Changing a minibinder against a haloacid dehalogenase-like hydrolase, round by round

The target is a haloacid dehalogenase-like hydrolase from the Terrabacteria group, possibly a single domain of it.

Target sequence: MIKLMIPGKGVVALEVLVLDFNGTLALDGNMLESVREHLRRLALLMDIHILTSDTFGTVKRQCQGLPVQVNVLSSSNHTKEKADYVLNFNPDHVVAVGNGANDQLMLEKAFLGIGVIGFEGACTSALLSSDVIVKDIEDAFGLLLKPQRLKATLRQ

Starting binder sequence: QRRRRTEEEIDEILQELLARRLRSFVRGAKGVKKVTMKVEKLGDAVYRVVIESDKPGTDQIFDVDANQ

Folding the sequences together gives this model.
């Protein structure tokens, strides 16, 4: 877990990381090379869950050998399904990361929603539902691996 | 008189400023559904930010000096 004291919010214990794949971890369906190493480092601190509509096994194949859980979305309403996934945990311990319109509810329900613009862009509904907006996935990982940056970003 | 900031301090200031500018942009941009952003380093602690969208005429360009 990641523990930090945030003025105005108190002690925060982040235990679960829920990630969208396309547009967040990937460009054109392919996981960015630096993402693999960062996921290995983060898995030492948090339980990592990747949510995807990966009906052809492409995401599962790319995540082979990584200490992450890949979860294939099965319903016609991915927006609700992603939010329900976050709510299966204690949301007060959840970080969610995404960029698309179907991420907006999970970003809102998680304790910390990180909106990633990335190379493929981000939907305004996701950005408005986020607590923090970053320019790319590297910055999102940087916030989690260097919690003092996260503490400063959340200070109001 | 400017003092030199660490790379971590610069990243923090940039993230806070971008979060505010992006939120303000999205709130004020009627009909915009998707945004992209590009950050170009112009100098030590000086960056150019380009916000582009799916709607013509909504792009913004601004510079950030993290030492101000």
């Amino acid at each position: 877990m990641i523990k930090l004291m945030i003025p105005g919010k108190g002690v925060v214990a982040l235990e679960v990381l829920v990630l969208d794949f396309n547009g967040t971890l990937a460009l054109d369906g392919n996981m960015l090379e630096s993402v693999r190493e960062h996921l290995r480092r983060l898995a030492l601190l948090m339980d990592i869950h990747i949510l995807t509509s990966d009906t052809f096994g492409t995401v599962k194949r790319q995540c082979q050998g990584l200490p992450v859980q890949v979860n294939v979305l099965s319903s016609s309403n991915h927006t609700k399904e992603k939010a329900d996934y976050v709510l299966n945990f204690n949301p007060d311990h959840v970080v969610a990361v995404g960029n698309g319109a179907n991420d907006q509810l999970m970003l809102e329900k998680a304790f910390l929603g990180i909106g990633v613009i990335g190379f493929e862009g981000a939907c305004t509904s996701a950005l408005l539902s986020s607590d923090v907006i970053v320019k790319d996935i590297e910055d999102a990982f940087g916030l989690l691996l260097k919690p003092q940056r996260l503490k400063a970003t959340l200070r109001q | 008189q400017r003092r030199r900031r660490t790379e971590e301090e610069i990243d923090e200031i940039l993230q806070e400023l971008l979060a505010r500018r992006l939120r303000s942009f999205v709130r004020g941009a009627k009909g915009v559904k998707k945004v992209t952003m590009k950050v170009e380093k112009l100098g030590d602690a000086v960056y150019r930010v380009v916000i582009e969208s799916d709607k013509p005429g909504t792009d913004q360009i601004f510079d950030v000096d993290a030492n101000q």

Every structure and every effect on binding described here is predicted by computation rather than measured.

Round 1 makes the changes E8D, I13E and L22V in the binder's first helix. E8 grazes target R149, I13 has no steady target contact, and L22 rests against target I117 and I133. Predicted binding is improved, and this becomes the parent sequence. D8 forms a salt bridge with target K146, V22 keeps both isoleucine contacts, E13 still has no steady partner, and binder L18 now meets target K135. The salt bridge or the smaller side chain at 22 could explain the gain, but neither is isolated.

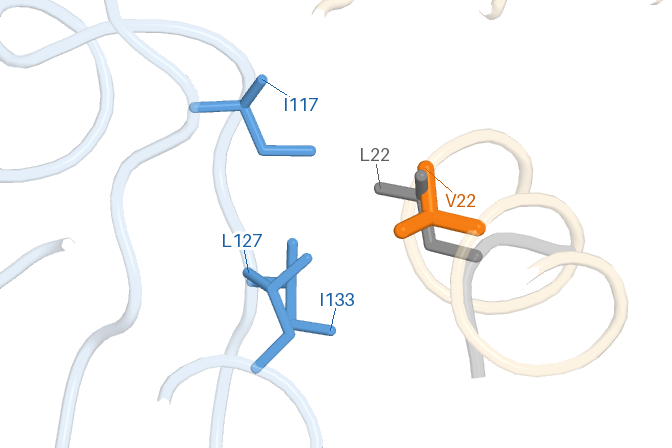
L22V beside target I117, L127 and I133, with the old side chain gray, the new one orange and target residues blue. These views use one predicted model apiece and draw its polar contacts as dashes; the text goes by what most predictions agree on, which may be fewer bonds.

Round 2 tries Q15N, shortening a helix residue that brushes target V132, I133 and V134. Predicted binding is essentially unchanged, so the parent sequence stays. N15 lies against target D139, apparently an even trade for the glutamine's light contacts.

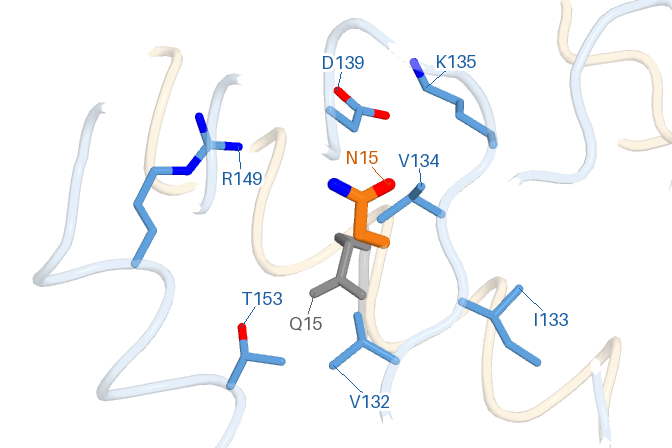
Q15N with target V132 through K135 and D139.

Round 3 is A19L, at a helix position in faint contact with target I133. The result is a large predicted loss, and A19 stays. The variant cannot be placed on the target with confidence, so there are no new contacts to read. Probably the helix lies too close to the target here to fit a leucine.

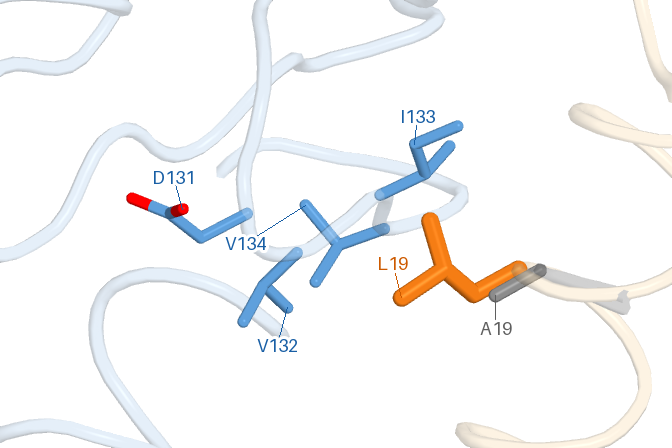
A19L laid onto the earlier design's pose, near target D131 through V134.

Round 4 combines D11E, V32I and K33M. D11, on the helix, skims target R149, while loop residues V32 and K33 hydrogen bond to target T124 through their backbones. The variant ranks far worse and is dropped. No reliable binding mode emerges. Backbone bonds could in principle survive these swaps, so the contacts do not reveal which change is responsible.

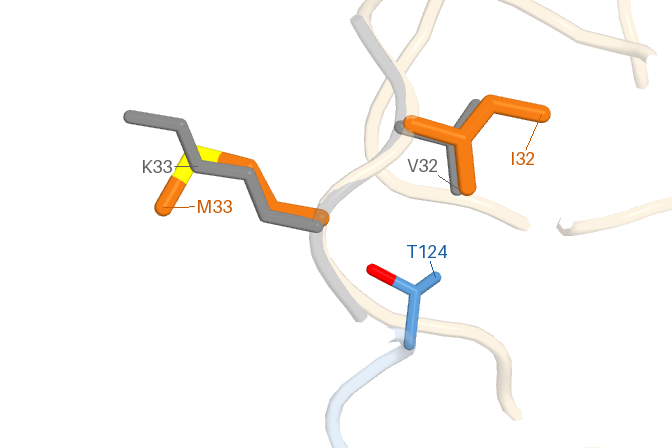
K33M and V32I laid onto the earlier design's pose, beside target T124.

Round 5 makes E12V, where the helix glutamate lightly touches target Q148, R149, A152 and T153. The modelled interface improves, giving a new parent sequence. V12 settles against target R149, although binder R23 loses its hydrogen bond to the backbone of target S130. Arginine has a hydrocarbon stem as well as a charged tip, and a compact nonpolar side chain plausibly suits that stem.

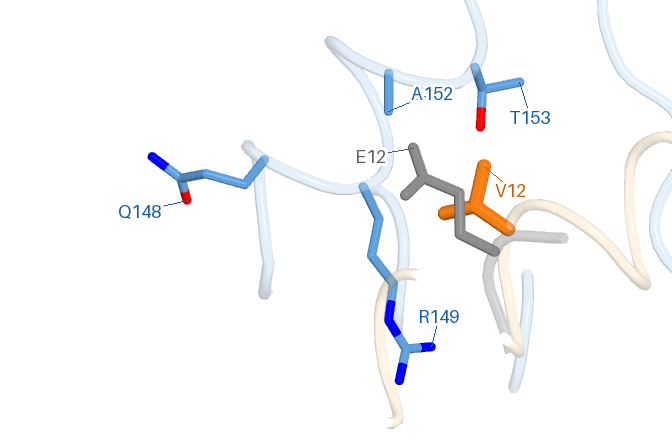
E12V with target Q148, R149, A152 and T153.

Round 6 pairs V22A with K34Y. V22 contacts target I117, and K34, in the binder loop, hydrogen bonds to the backbone of target E120 and leans on G121. This is a much poorer predicted binder and is not kept. Its placement on the target is uncertain. Alanine may give up useful nonpolar contact, or tyrosine may fit the target loop badly, or both.

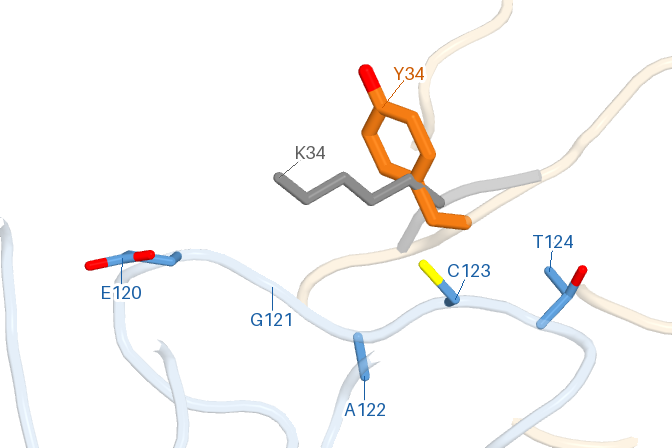
K34Y laid onto the earlier design's pose, along target E120 through T124.

Round 7 tries K34L and T36A. K34 has its bond to the target E120 backbone, and both it and T36, on the binder's first strand, touch target G121. Predicted binding is sharply reduced, and the parent sequence stands. No dependable complex is predicted. Leucine cannot donate lysine's side-chain hydrogen bond, which is a possible cause, but trimming T36 could matter too.

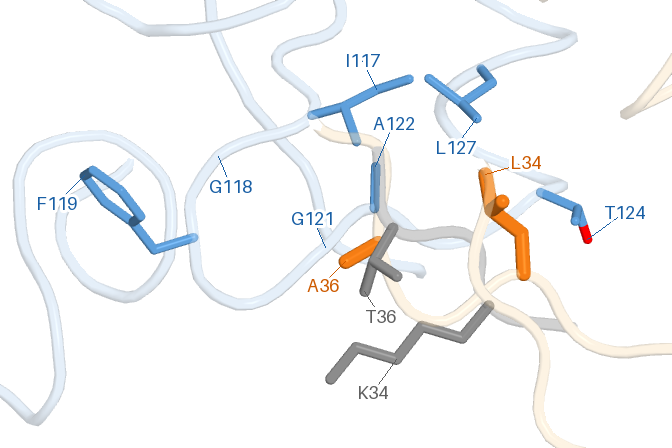
K34L and T36A laid onto the earlier design's pose, near target I117, G121, A122 and T124.

Round 8 is L18Q, at a helix residue lying against target K135. It brings a large predicted loss, so L18 stays. Q18 makes only glancing contact with that lysine. The likely explanation is that leucine covers the lysine's hydrocarbon chain, a job for which a polar amide is poorly suited.

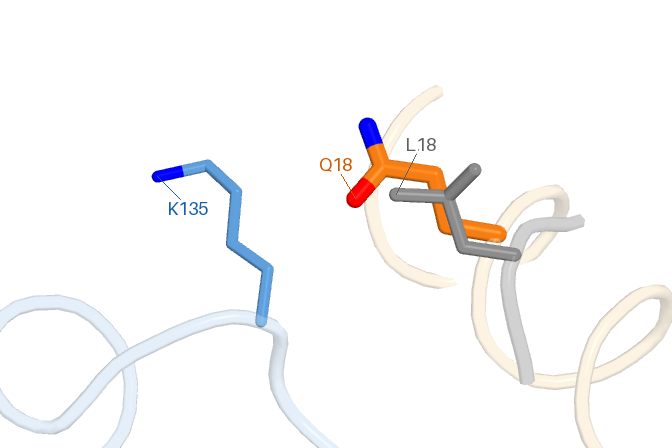
L18Q next to target K135.

Round 9 combines V12L and K34L. V12 sits against target R149, and K34 engages target E120 and G121. The variant ranks far worse and is set aside. It has no trustworthy docked position. Both variants carrying L34 have now fared badly, which casts suspicion on it, but each has a second change, and here a larger residue at 12 may crowd the target helix.

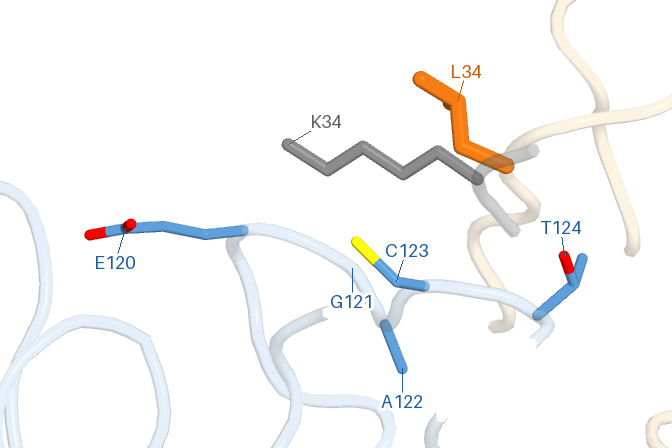
K34L laid onto the earlier design's pose, along target E120 through T124.

Round 10 combines Q15N and K34H. In the current parent sequence Q15 rests on target V134, and K34 engages target E120 and G121. There is a predicted gain, and both changes carry forward. H34 keeps the hydrogen bond to the E120 backbone and spreads across target G121, A122 and C123. N15 only skims target I133, V134, K135 and D139, and binder V35 loses contact with target L127. Since Q15N alone was neutral in an earlier background, histidine is the likelier contributor, perhaps because it offers a donor and a compact flat ring together. It is not tested alone, however.

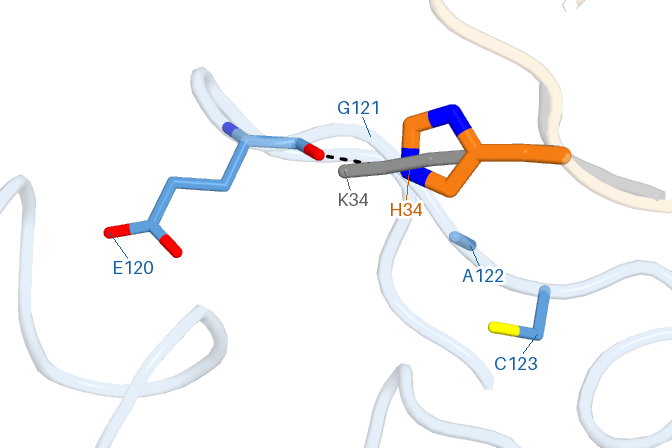
K34H with target E120, G121, A122 and C123.

Round 11 makes E16R, reversing the charge of a helix residue that grazes target A152 and T153. The variant is a better predicted binder and becomes the parent sequence. R16 hydrogen bonds to the backbone of target A152. Binder N15 now contacts target V134 and bonds to the K135 backbone, while binder D11 sits near the like-charged target D139. Arginine can donate to a backbone carbonyl where glutamate cannot, and this may help seat the neighbouring stretch of helix.

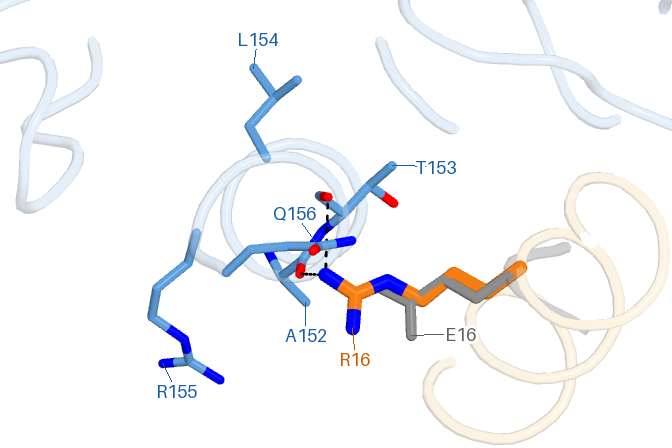
E16R with target A152 through Q156.

Round 12 tries D11N. The aspartate lies against target R149 and forms a salt bridge with it, with target D139 close by. Predicted binding is improved, and N11 joins the parent sequence. It hydrogen bonds to both D139 and R149 and still rests on the arginine, though binder D8 loses its salt bridge to target K146. Between opposite charges, a neutral amide probably does better because it can pair with each while repelling neither.

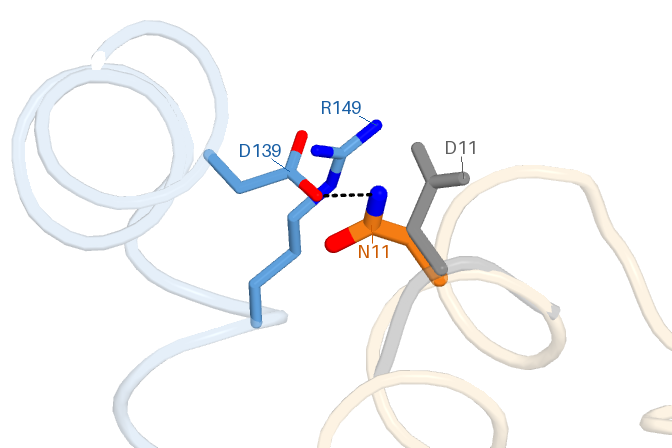
D11N with target D139 and R149.

Round 13 is V26S, at a helix position touching target T124 and L128. The modelled interface deteriorates, and V26 stays. S26 still reaches both residues. Elsewhere, binder R16 shows its bond to the target A152 backbone again, suggesting that this bond comes and goes. Binder R23 meets target L128, and binder N15 loses its bond to the target K135 backbone. A small polar serine likely covers this largely nonpolar patch less well than valine.

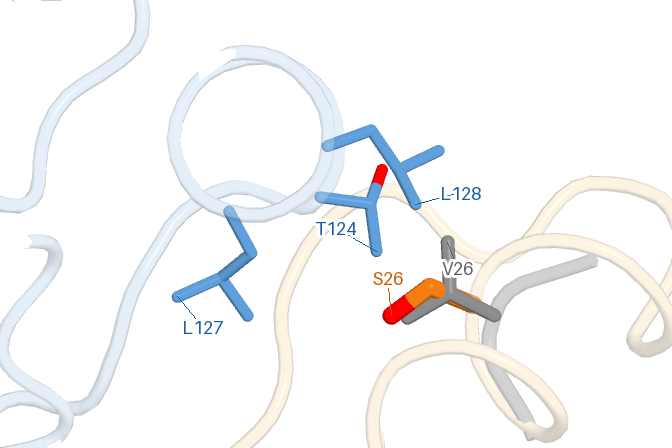
V26S with target T124, L127 and L128.

Round 14 makes V26E, replacing the same valine against target T124 and L128. The predicted loss is large, and the change is discarded. E26 keeps only the L128 contact, and the binder shifts on the target. Binder N11 loses its hydrogen bond to target R149, and binder N15 loses those to target K135 and D139. Burying a charge presumably costs more than burying serine's hydroxyl, and the disturbance appears to travel along the helix.

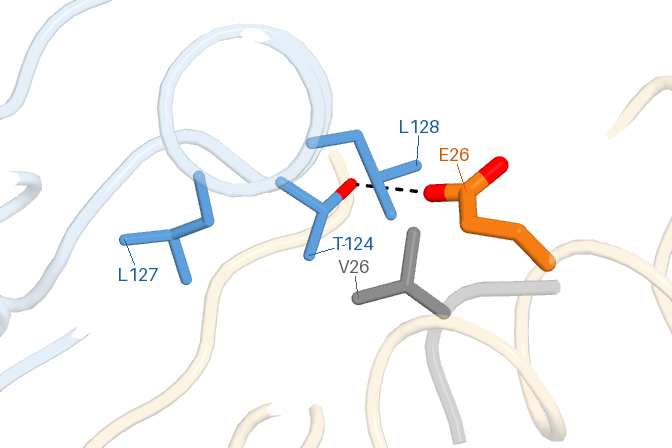
V26E with target T124, L127 and L128.

Round 15 pairs N11E with H34K. N11 bridges target D139 and R149, while H34 bonds to target E120 and covers G121 through C123. The variant ranks worse, leaving the parent sequence in place. E11 still touches R149 but puts a negative charge near D139. K34 keeps the E120 bond and G121 contact but misses A122 and C123. Binder V35 regains target L127, while binder N15 loses its hold on target V134, K135 and D139. Charge repulsion and reduced loop coverage may both contribute.

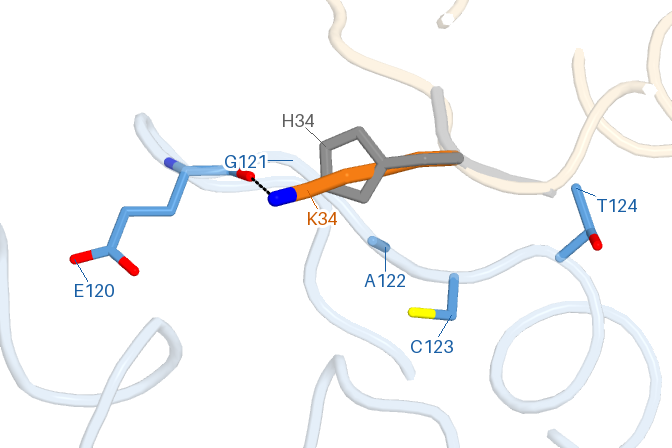
H34K with target E120 through T124.

Round 16 tries N11E and V12E. N11 bonds to target D139 and R149, and V12 nestles against target R149 and A152. Predicted binding is greatly reduced, and neither change is kept. E11 forms a salt bridge with R149, and E12 touches R149 but not A152. Binder D8 gains a salt bridge to target K146 while ceasing to lie against R149, and binder N15 loses target V134 and the K135 backbone bond. The new salt bridges apparently cannot make up for the lost close fit and hydrogen bonds.

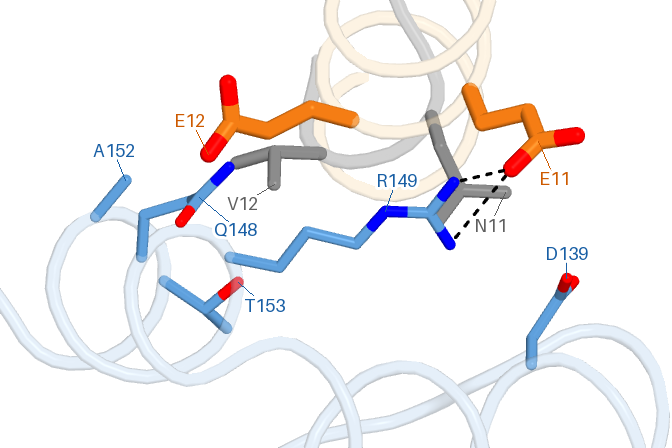
N11E and V12E with target D139, R149 and A152.

Round 17 combines V12Q and K33F. V12 contacts target R149 and A152, and K33 shares a backbone-to-backbone hydrogen bond with target T124. This is a far poorer predicted binder, so the parent sequence holds. Q12 touches R149 and bonds to its backbone but loses A152. F33 keeps the existing bond and adds further backbone bonding and contact with T124, and binder D8 pairs with target K146. However, binder N11 lets go of target R149, and binder V32 loses its bond to target T124. The new contacts may displace more useful ones, though the two changes cannot be separated.

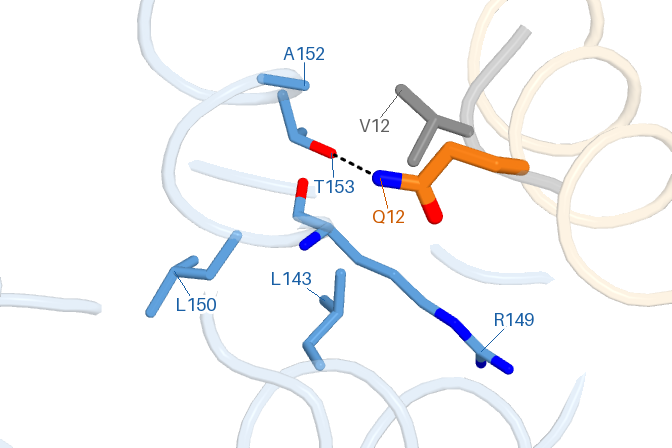
V12Q with target L143, R149, L150, A152 and T153.

Round 18 is N15G. The asparagine lies against target V134 and hydrogen bonds to target D139 and the K135 backbone. The variant ranks far worse, and N15 stays. No convincing bound arrangement is found. Glycine removes the side chain behind those contacts and also tends to destabilize helices, and either effect could account for the loss.

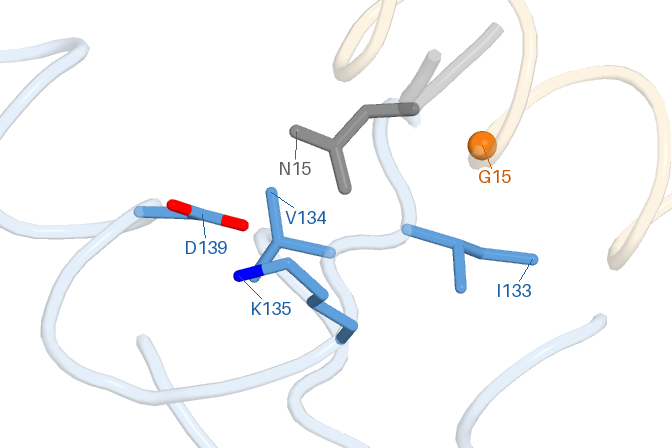
N15G with target I133, V134, K135 and D139.

The best design overall is the parent sequence from round 12, a far better predicted binder than the start, with a confidently modelled interface. It carries E8D, D11N, E12V, I13E, Q15N, E16R, L22V and K34H.

Final binder sequence: QRRRRTEDEINVELNRLLARRVRSFVRGAKGVKHVTMKVEKLGDAVYRVVIESDKPGTDQIFDVDANQ

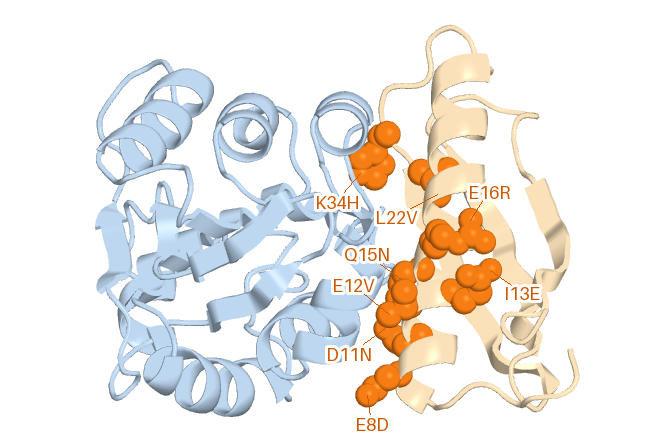
The final complex, with the target pale blue, the binder pale orange and side chains that differ from the start as orange spheres.

The predictions favor a binder that meets this target with a helix and a loop running into a strand. Near target D139 and R149, they favor neutral hydrogen-bonding side chains: binder N11 bridges those two charges, and binder N15 links D139 with the target K135 backbone. Binder D8 adds a salt bridge to R149 in the final model. Arginine is preferred to glutamate at binder position 16, although its hydrogen bond is not consistently present.

Nonpolar side chains are favored at binder V12 against target R149 and A152, binder L18 against target K135, and binder V26 against target T124 and L128. A charged target residue therefore need not call for an opposite charge. Binder V22 and M37 cover target I117, binder L14, M37 and V39 also flank target K135, and binder R23 reaches target I133 and the D131 backbone. The backbones of binder V32, K33 and V35 hold target T124 and A122. At binder position 34, the best design uses histidine to bond to target E120 while covering the adjoining loop.

The predictions argue against bulk at binder position 19, glycine at 15, and polar residues at 18 or 26, especially an acid at 26. They also disfavor an acid at 11, beside target D139. Longer side chains at 12, alanine at 22, and leucine or tyrosine at 34 are suspect too, with the caution that those losses come from variants carrying more than one change.